# A nanobody against thymidine kinase, mutation by mutation

The starting design is a nanobody that lies across a largely helical face of its target, thymidine kinase, using all three CDRs and part of its framework. Every structure and effect described here is computed, and none comes from a measurement.

Target sequence: MKYVGRLDVEMGGMFSGKSEELIRKCRRAEIAGNKVQVFKPKLDDRYSDTEVVTHYGRSIECEVVTNSQDLYRRVQPDTSVVAIDEVQFFDDRIYEIIMHLKRDKGIDVIVAGLDMWASGEPVMIVAKLAAVSNDVQKFHAVCQDTGEDAYISYCTVEKDGDVLVGGTDKYIALSEKAYLKRLNK

Starting nanobody: DVQLVESGGGLVQPGGSLRLSCAYSGSNISNAPIDWYRQAPGKERELVAGIGKTYDTGADSTNYADSVKGRFTISRDSAKNTVYLQMNSLKPEDTAVYYCNALVVRSGDIVDYWGQGTQVTVSS

Predicted complex (target, then binder):
Amino acid sequence: MKYVGRLDVEMGGMFSGKSEELIRKCRRAEIAGNKVQVFKPKLDDRYSDTEVVTHYGRSIECEVVTNSQDLYRRVQPDTSVVAIDEVQFFDDRIYEIIMHLKRDKGIDVIVAGLDMWASGEPVMIVAKLAAVSNDVQKFHAVCQDTGEDAYISYCTVEKDGDVLVGGTDKYIALSEKAYLKRLNK
Amino acid sequence: DVQLVESGGGLVQPGGSLRLSCAYSGSNISNAPIDWYRQAPGKERELVAGIGKTYDTGADSTNYADSVKGRFTISRDSAKNTVYLQMNSLKPEDTAVYYCNALVVRSGDIVDYWGQGTQVTVSS
């Protein structure tokens, strides 16, 4: 009889705590005796070379992979939990690979990803994963302008397209109200 | 069934250029990510570059091994079902058999398809 894995989705804006929750679930799985592999995408710019999962009160080693196929090839035969950070930055085969790991390989999968682009538009791959998942948590940060709950990762510099790469040097967390106020400024 | 056919290899001097082609055909492959790998004698096969599509926009998503960034460019012509690898500023270290590769999702499985490979030799 074939075990079917779980899919858990941790979604939210930058600075929302979604990656910390991914790490927390991975650490609990390790304590329970599971072999856990953690992946994140190699981002093709300067920030991808400086982003390392470090000990920050909690830590877990991760593997930086170039695409969804590279991720799949690196999953070991004895792995029972796969975690994927920044899932929205993979190519579109990531959905089918996640579902294969879950349904066909019996692997529990935990993903973390953005819920909205900087434009406020939904991140569709994360929304799709959430719809088919066993558990979804939607996180928020604190608005830098007002101190209320923040849902928008606002880009403070001009950018080309919807690809969000960077940290606090390019992005701040805003409530919808603060976001709309900045657009009208 | 799925086929991947490489072409464009050959002998070139250091600093030279080559363009490899990977023609692909078959069910469930038309939008699959296509990767280029290479294998030098006595070495393991290594990822060189890959091209896929982003889910949200359908735009090409490209990635490169650090050893080839800035020298190699991967592109796709979907009308011709072909992926290209433009290789500039070639070095002796780039000498290898180059393979294109795709994972194809099937019911209950993911199947790994490889081309037969094309030899690239960089030698003075």

Numbering is sequential along each chain and follows no antibody scheme. CDR1 sits by target N67, Q69 and R93, CDR2 reaches target D92, W117 and M124, and CDR3 covers target Y72, R73 and the helix carrying E96, I97 and H100. Each mutant is compared with the parent sequence, meaning the best design so far.

## A32→P/P33→G

In CDR1, A32 only grazes target R93, while P33 rests against target Q69, D91 and R93. This variant is predicted to be a stronger binder than the starting design, and it becomes the parent sequence.

P32 makes no lasting contact and G33 just brushes R93, but binder Y55 and N63 gain hydrogen bonds to target K128 and N67, respectively. Shifting the proline may let the nanobody settle differently, though neither mutation can be credited alone.

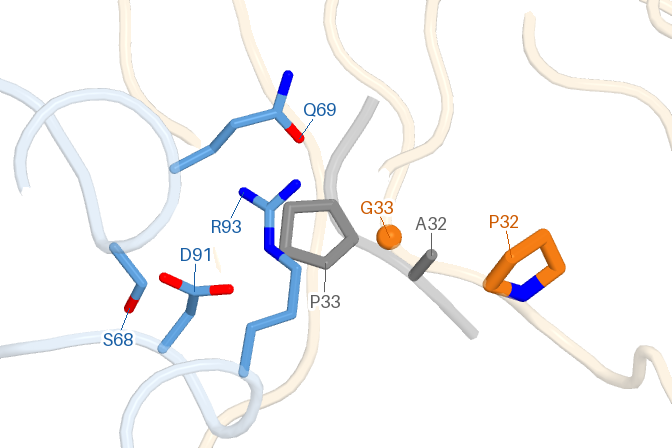
A32→P/P33→G, with old side chains in gray, new ones in orange and target S68, Q69, D91 and R93 in blue. Dashes in these pictures mark polar contacts in a single prediction; some don't hold up in repeat predictions, and the text doesn't count them.

## D56→V

Binder D56 lies against target W117, V123 and M124, hydrogen bonding to W117 and the backbone of M124 and I125. The change to valine sharply decreases predicted affinity.

The mutant cannot be placed reliably on the target. Valine has no side-chain hydrogen-bonding groups, so I suspect a polar anchor is lost.

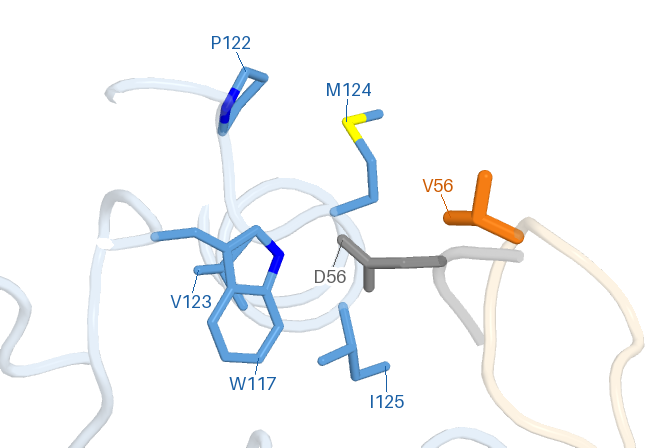
D56→V beside target W117, V123, M124 and I125.

## D112→S

In CDR3, D112 forms a salt bridge with target R73. The mutation leaves modelled affinity about the same and is not kept.

Serine finds no steady partner. Binder Y37 gains a hydrogen bond to target Q69, while binder L103 leaves target Y72. The salt bridge seems dispensable, perhaps because R73 has other partners.

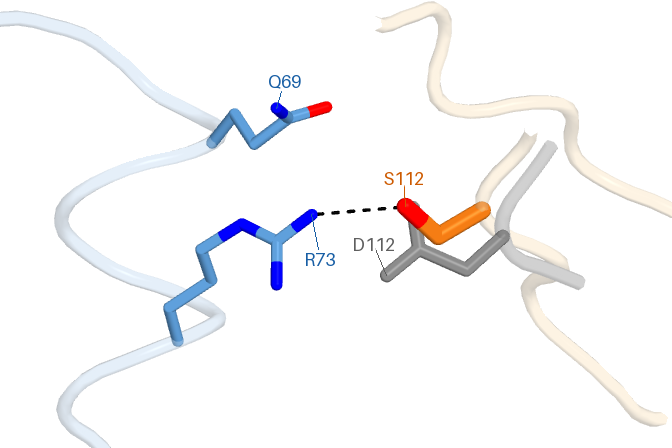
D112→S with target Q69 and R73.

## Y55→A/I110→L

Binder Y55 lies across target D92, M124, I125 and K128, hydrogen bonding to the lysine, and binder I110 meets target Y72, I97 and H100. In a word, the prediction is worse.

L110 keeps the same partners. A55 gains a backbone hydrogen bond with target F90 but retains only I125 of its old contacts. Losing the ring is the likelier cause, although the pair does not isolate it.

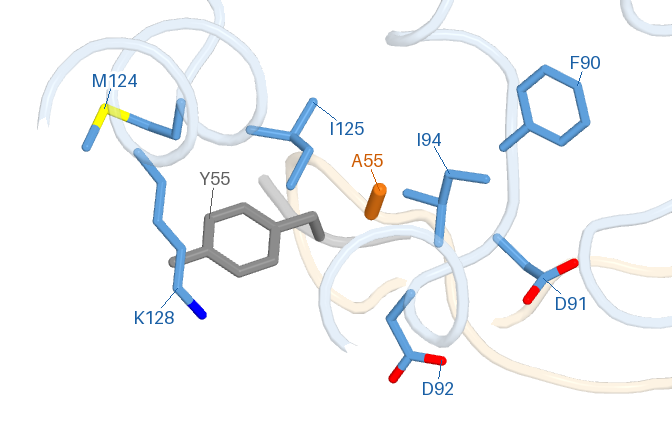
Y55→A among target F90, D92, M124, I125 and K128.

## D56→L

Here leucine replaces the aspartate that bonds to target W117 and the backbone of M124 and I125. This variant is expected to be a far weaker binder than the parent sequence.

No dependable bound arrangement emerges. Leucine branches much as aspartate does, which suggests that shape cannot substitute for the carboxylate.

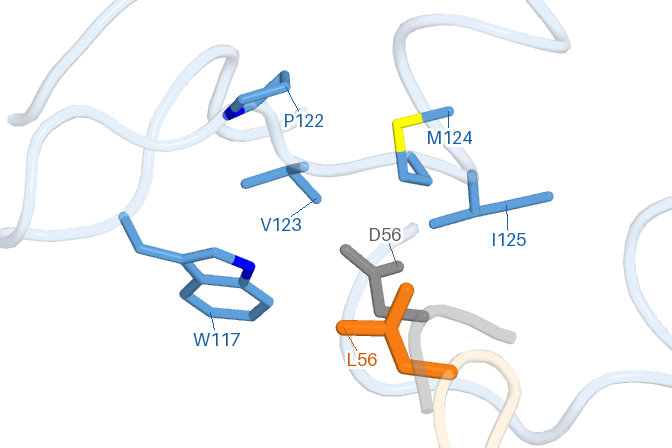
D56→L beside target W117, M124 and I125.

## G52→I

G52 in CDR2 makes only glancing contact with target D91. Changing it to isoleucine greatly decreases computed affinity.

There is no trustworthy complex to inspect. A branched side chain may not fit, or the loop may need a backbone conformation that favors glycine.

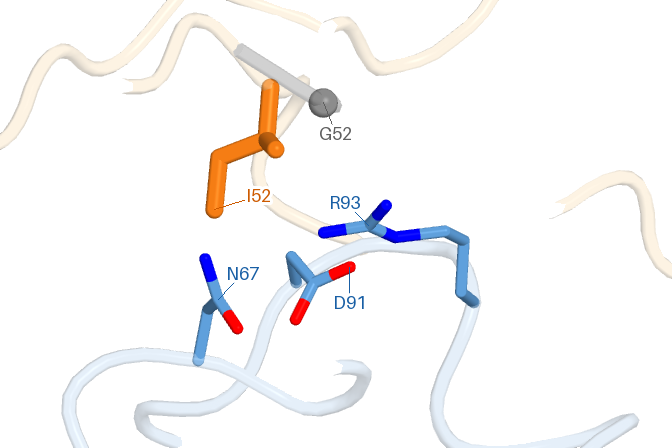
G52→I near target N67, D91 and R93.

## L103→M

L103 in CDR3 leans on target Q69 and Y72. The mutation boosts predicted affinity and is carried forward.

Methionine keeps both contacts, reaches target R73 and makes a backbone hydrogen bond to Q69. Its longer, unbranched side chain probably follows this helix surface more easily.

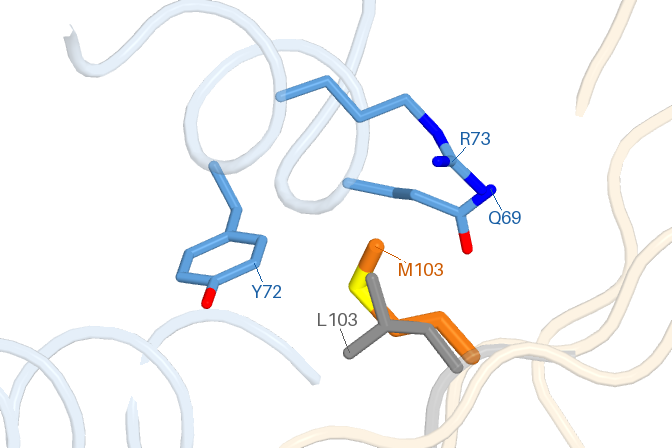
L103→M against target Q69, Y72 and R73.

## P32→I/V105→I

Binder P32 has no persistent target contact, and binder V105 touches target E96. If I had to sum up the prediction in a word, it would be neutral, so the parent sequence stays.

I32 remains off the interface and I105 still meets only E96. The extra methylene at 105 apparently finds little to do here.

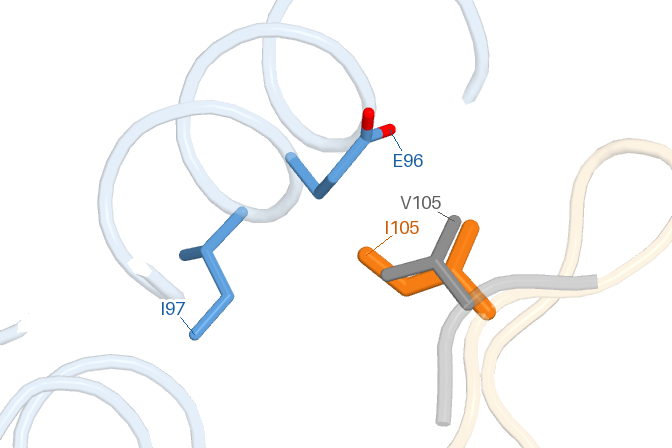
V105→I with target E96 and I97.

## G33→L/D35→G/Y55→F/G108→N

Binder G33 skims target R93, while binder D35 forms a salt bridge with it and hydrogen bonds to target N67 and Q69. Binder Y55 covers the patch around target K128, and binder G108 brushes target H100 and D104. This variant is predicted to bind far more weakly than the parent sequence.

L33 contacts target Q69, D91 and R93, but G35 loses all the aspartate's interactions. F55 keeps the ring contacts without the hydrogen bond, and N108 stays peripheral. Binder L47 and M103 also lose contacts. I suspect the missing aspartate, possibly with crowding at 33, but the effects cannot be separated.

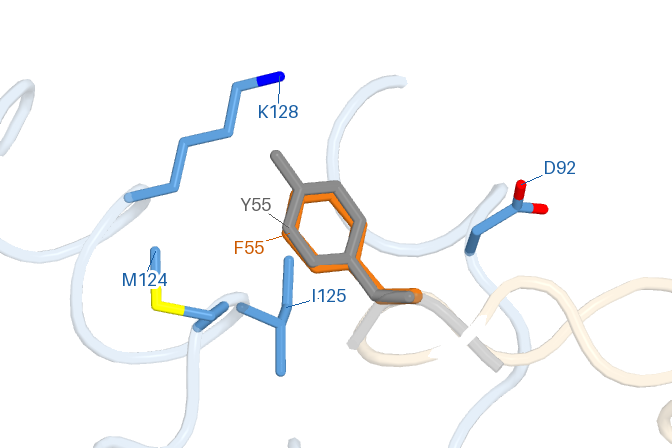
Y55→F against target D92, M124, I125 and K128.

## P32→I/T54→N/V105→I/I110→V

On the binder, P32 has no steady partner and T54 grazes target D92, while V105 meets target E96 and I110 meets target Y72 and H100. Together, these changes increase predicted affinity, and all four enter the parent sequence.

I32 and N54 make no lasting contacts, and V110 keeps its predecessor's partners. I105 now spans target E96, I97 and H100, binder M103 shifts from target R73 to I97, and binder K53 adds a backbone hydrogen bond to target D92. Since P32→I/V105→I alone is neutral, the gain seems to need T54→N, I110→V or both. The smaller valine may give its neighbors room to settle.

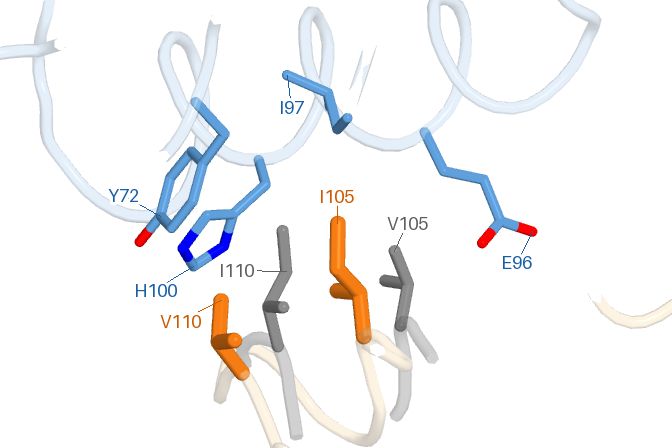
V105→I/I110→V with target Y72, E96, I97 and H100.

## Y55→F/D56→L

Binder Y55 hydrogen bonds to target K128, and binder D56 to target W117 and the M124 backbone. The double mutation severely compromises modelled affinity.

F55 loses its hydrogen bond and its contact with target I125, L56 hardly reaches M124, and binder K53 loosens from target D92. Leucine is the likely culprit, given its effect alone.

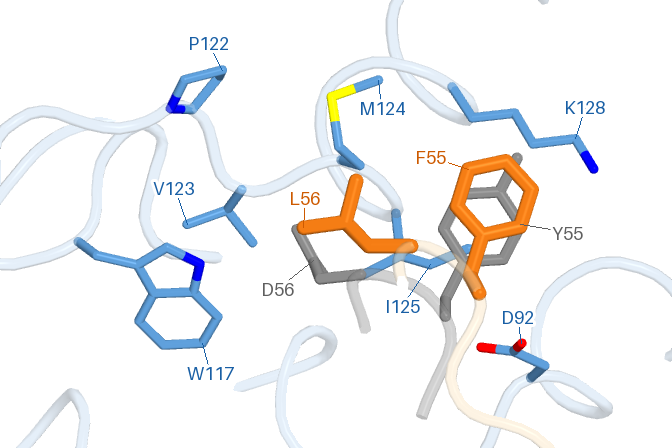
Y55→F/D56→L among target D92, W117, M124 and K128.

## Y55→F/N101→D/G108→P/D112→E

Binder Y55 bonds to target K128, and binder N101 to target Q69 and R73. Further along CDR3, G108 skirts target H100 and D104, and D112 pairs with target R73. The one-word summary of this prediction is neutral, and the parent sequence stands.

F55 keeps the ring contacts, D101 and E112 both form salt bridges with R73, and P108 and binder S107 engage target D104. The tyrosine hydroxyl looks expendable, unless these gains mask its loss.

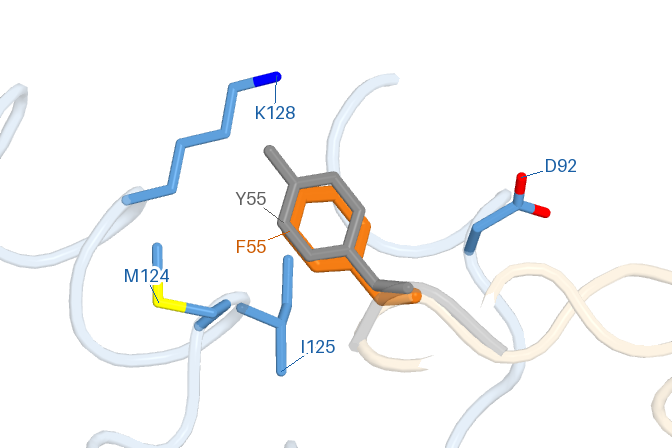
Y55→F with target D92, M124, I125 and K128.

## D56→S/M103→I/D109→S/D112→E

Binder D56 holds target W117 and M124, and binder M103 lies on target Q69, Y72 and I97. Also in CDR3, D109 grazes target H100 and D112 pairs with target R73. This variant is computed to be a much weaker binder than the parent sequence.

S56 keeps the hydrogen bonds but loses the close packing, I103 loses Y72, and binder K53 gives up a hydrogen bond to target D92. S109 stays marginal and E112 retains the salt bridge. Poorer packing at 56 or 103, or the lost charge at 56, could be responsible.

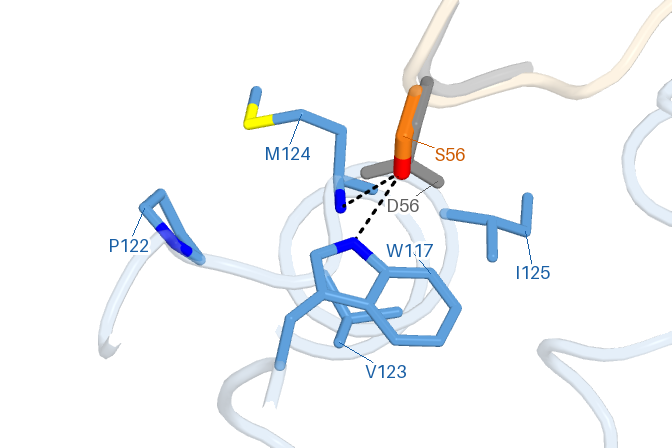
D56→S beside target W117, M124 and I125.

## G50→D/K53→S/Y55→G/G108→R

Binder G50 lightly touches target N67, and binder G108 does the same at target H100 and D104. Binder K53 grips target D92, and binder Y55 spans target D92, M124, I125 and K128. These changes decrease expected affinity by a wide margin.

D50 bonds to target N67 and R93, S53 and G55 bond to D92, and R108 rests on D104. However, the ring contacts vanish, and framework residues L47 and N63 lose contacts with target T66, N67 and D70. The new polar links probably cannot repay so much lost packing.

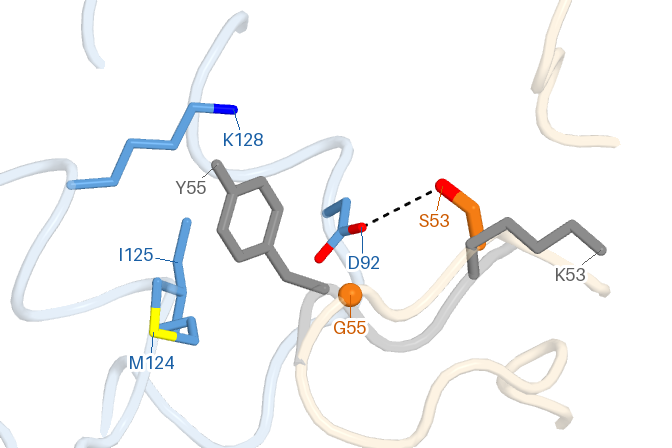
K53→S/Y55→G with target D92, M124, I125 and K128.

## G52→H

Binder G52 sits at the fringe of target D91 and D92. The mutation badly compromises predicted affinity.

Histidine presses against D91 and binder M103 gains a backbone hydrogen bond to target R93, but binder D35 loses its salt bridge to R93 and binder K53 loses a hydrogen bond to D92. As with isoleucine, the likely trouble is bulk or backbone strain.

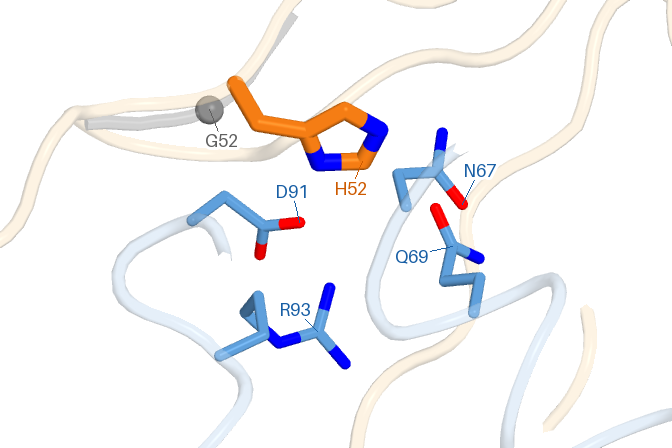
G52→H near target N67, Q69, D91 and R93.

## A32→I/P33→G/T54→N/L103→M/V105→I/I110→V

The best design carries these mutations relative to the start. It is predicted to bind far better, with a confidently modelled interface.

Final nanobody: DVQLVESGGGLVQPGGSLRLSCAYSGSNISNIGIDWYRQAPGKERELVAGIGKNYDTGADSTNYADSVKGRFTISRDSAKNTVYLQMNSLKPEDTAVYYCNAMVIRSGDVVDYWGQGTQVTVSS

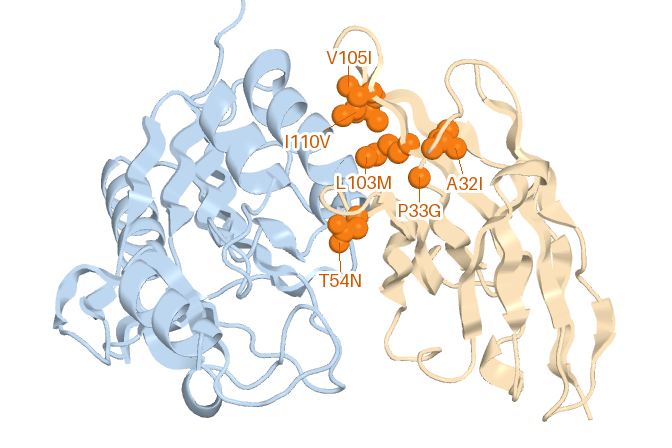
The final complex, with the target in pale blue, the binder in pale orange and side chains that differ from the start as orange spheres.

The predictions favor a binder anchored through CDR2: aspartate at 56 against target W117 and the M124 backbone, an aromatic ring at 55 over target M124 and K128, and the backbone of 53 paired with target D92. Glycine is preferred at binder position 52. With less certainty, the same holds for glycine at 33 and for aspartate at 35, which faces target N67, Q69 and R93.

In CDR3, they favor well-fitted hydrophobic side chains over target Y72, I97 and H100: methionine at 103 and, as part of a combination, isoleucine at 105 and valine at 110. The salt bridge from binder position 112 appears optional. They argue against hydrophobic replacements at 56, bulk at 52 and removal of the ring at 55, even when new polar contacts come in exchange.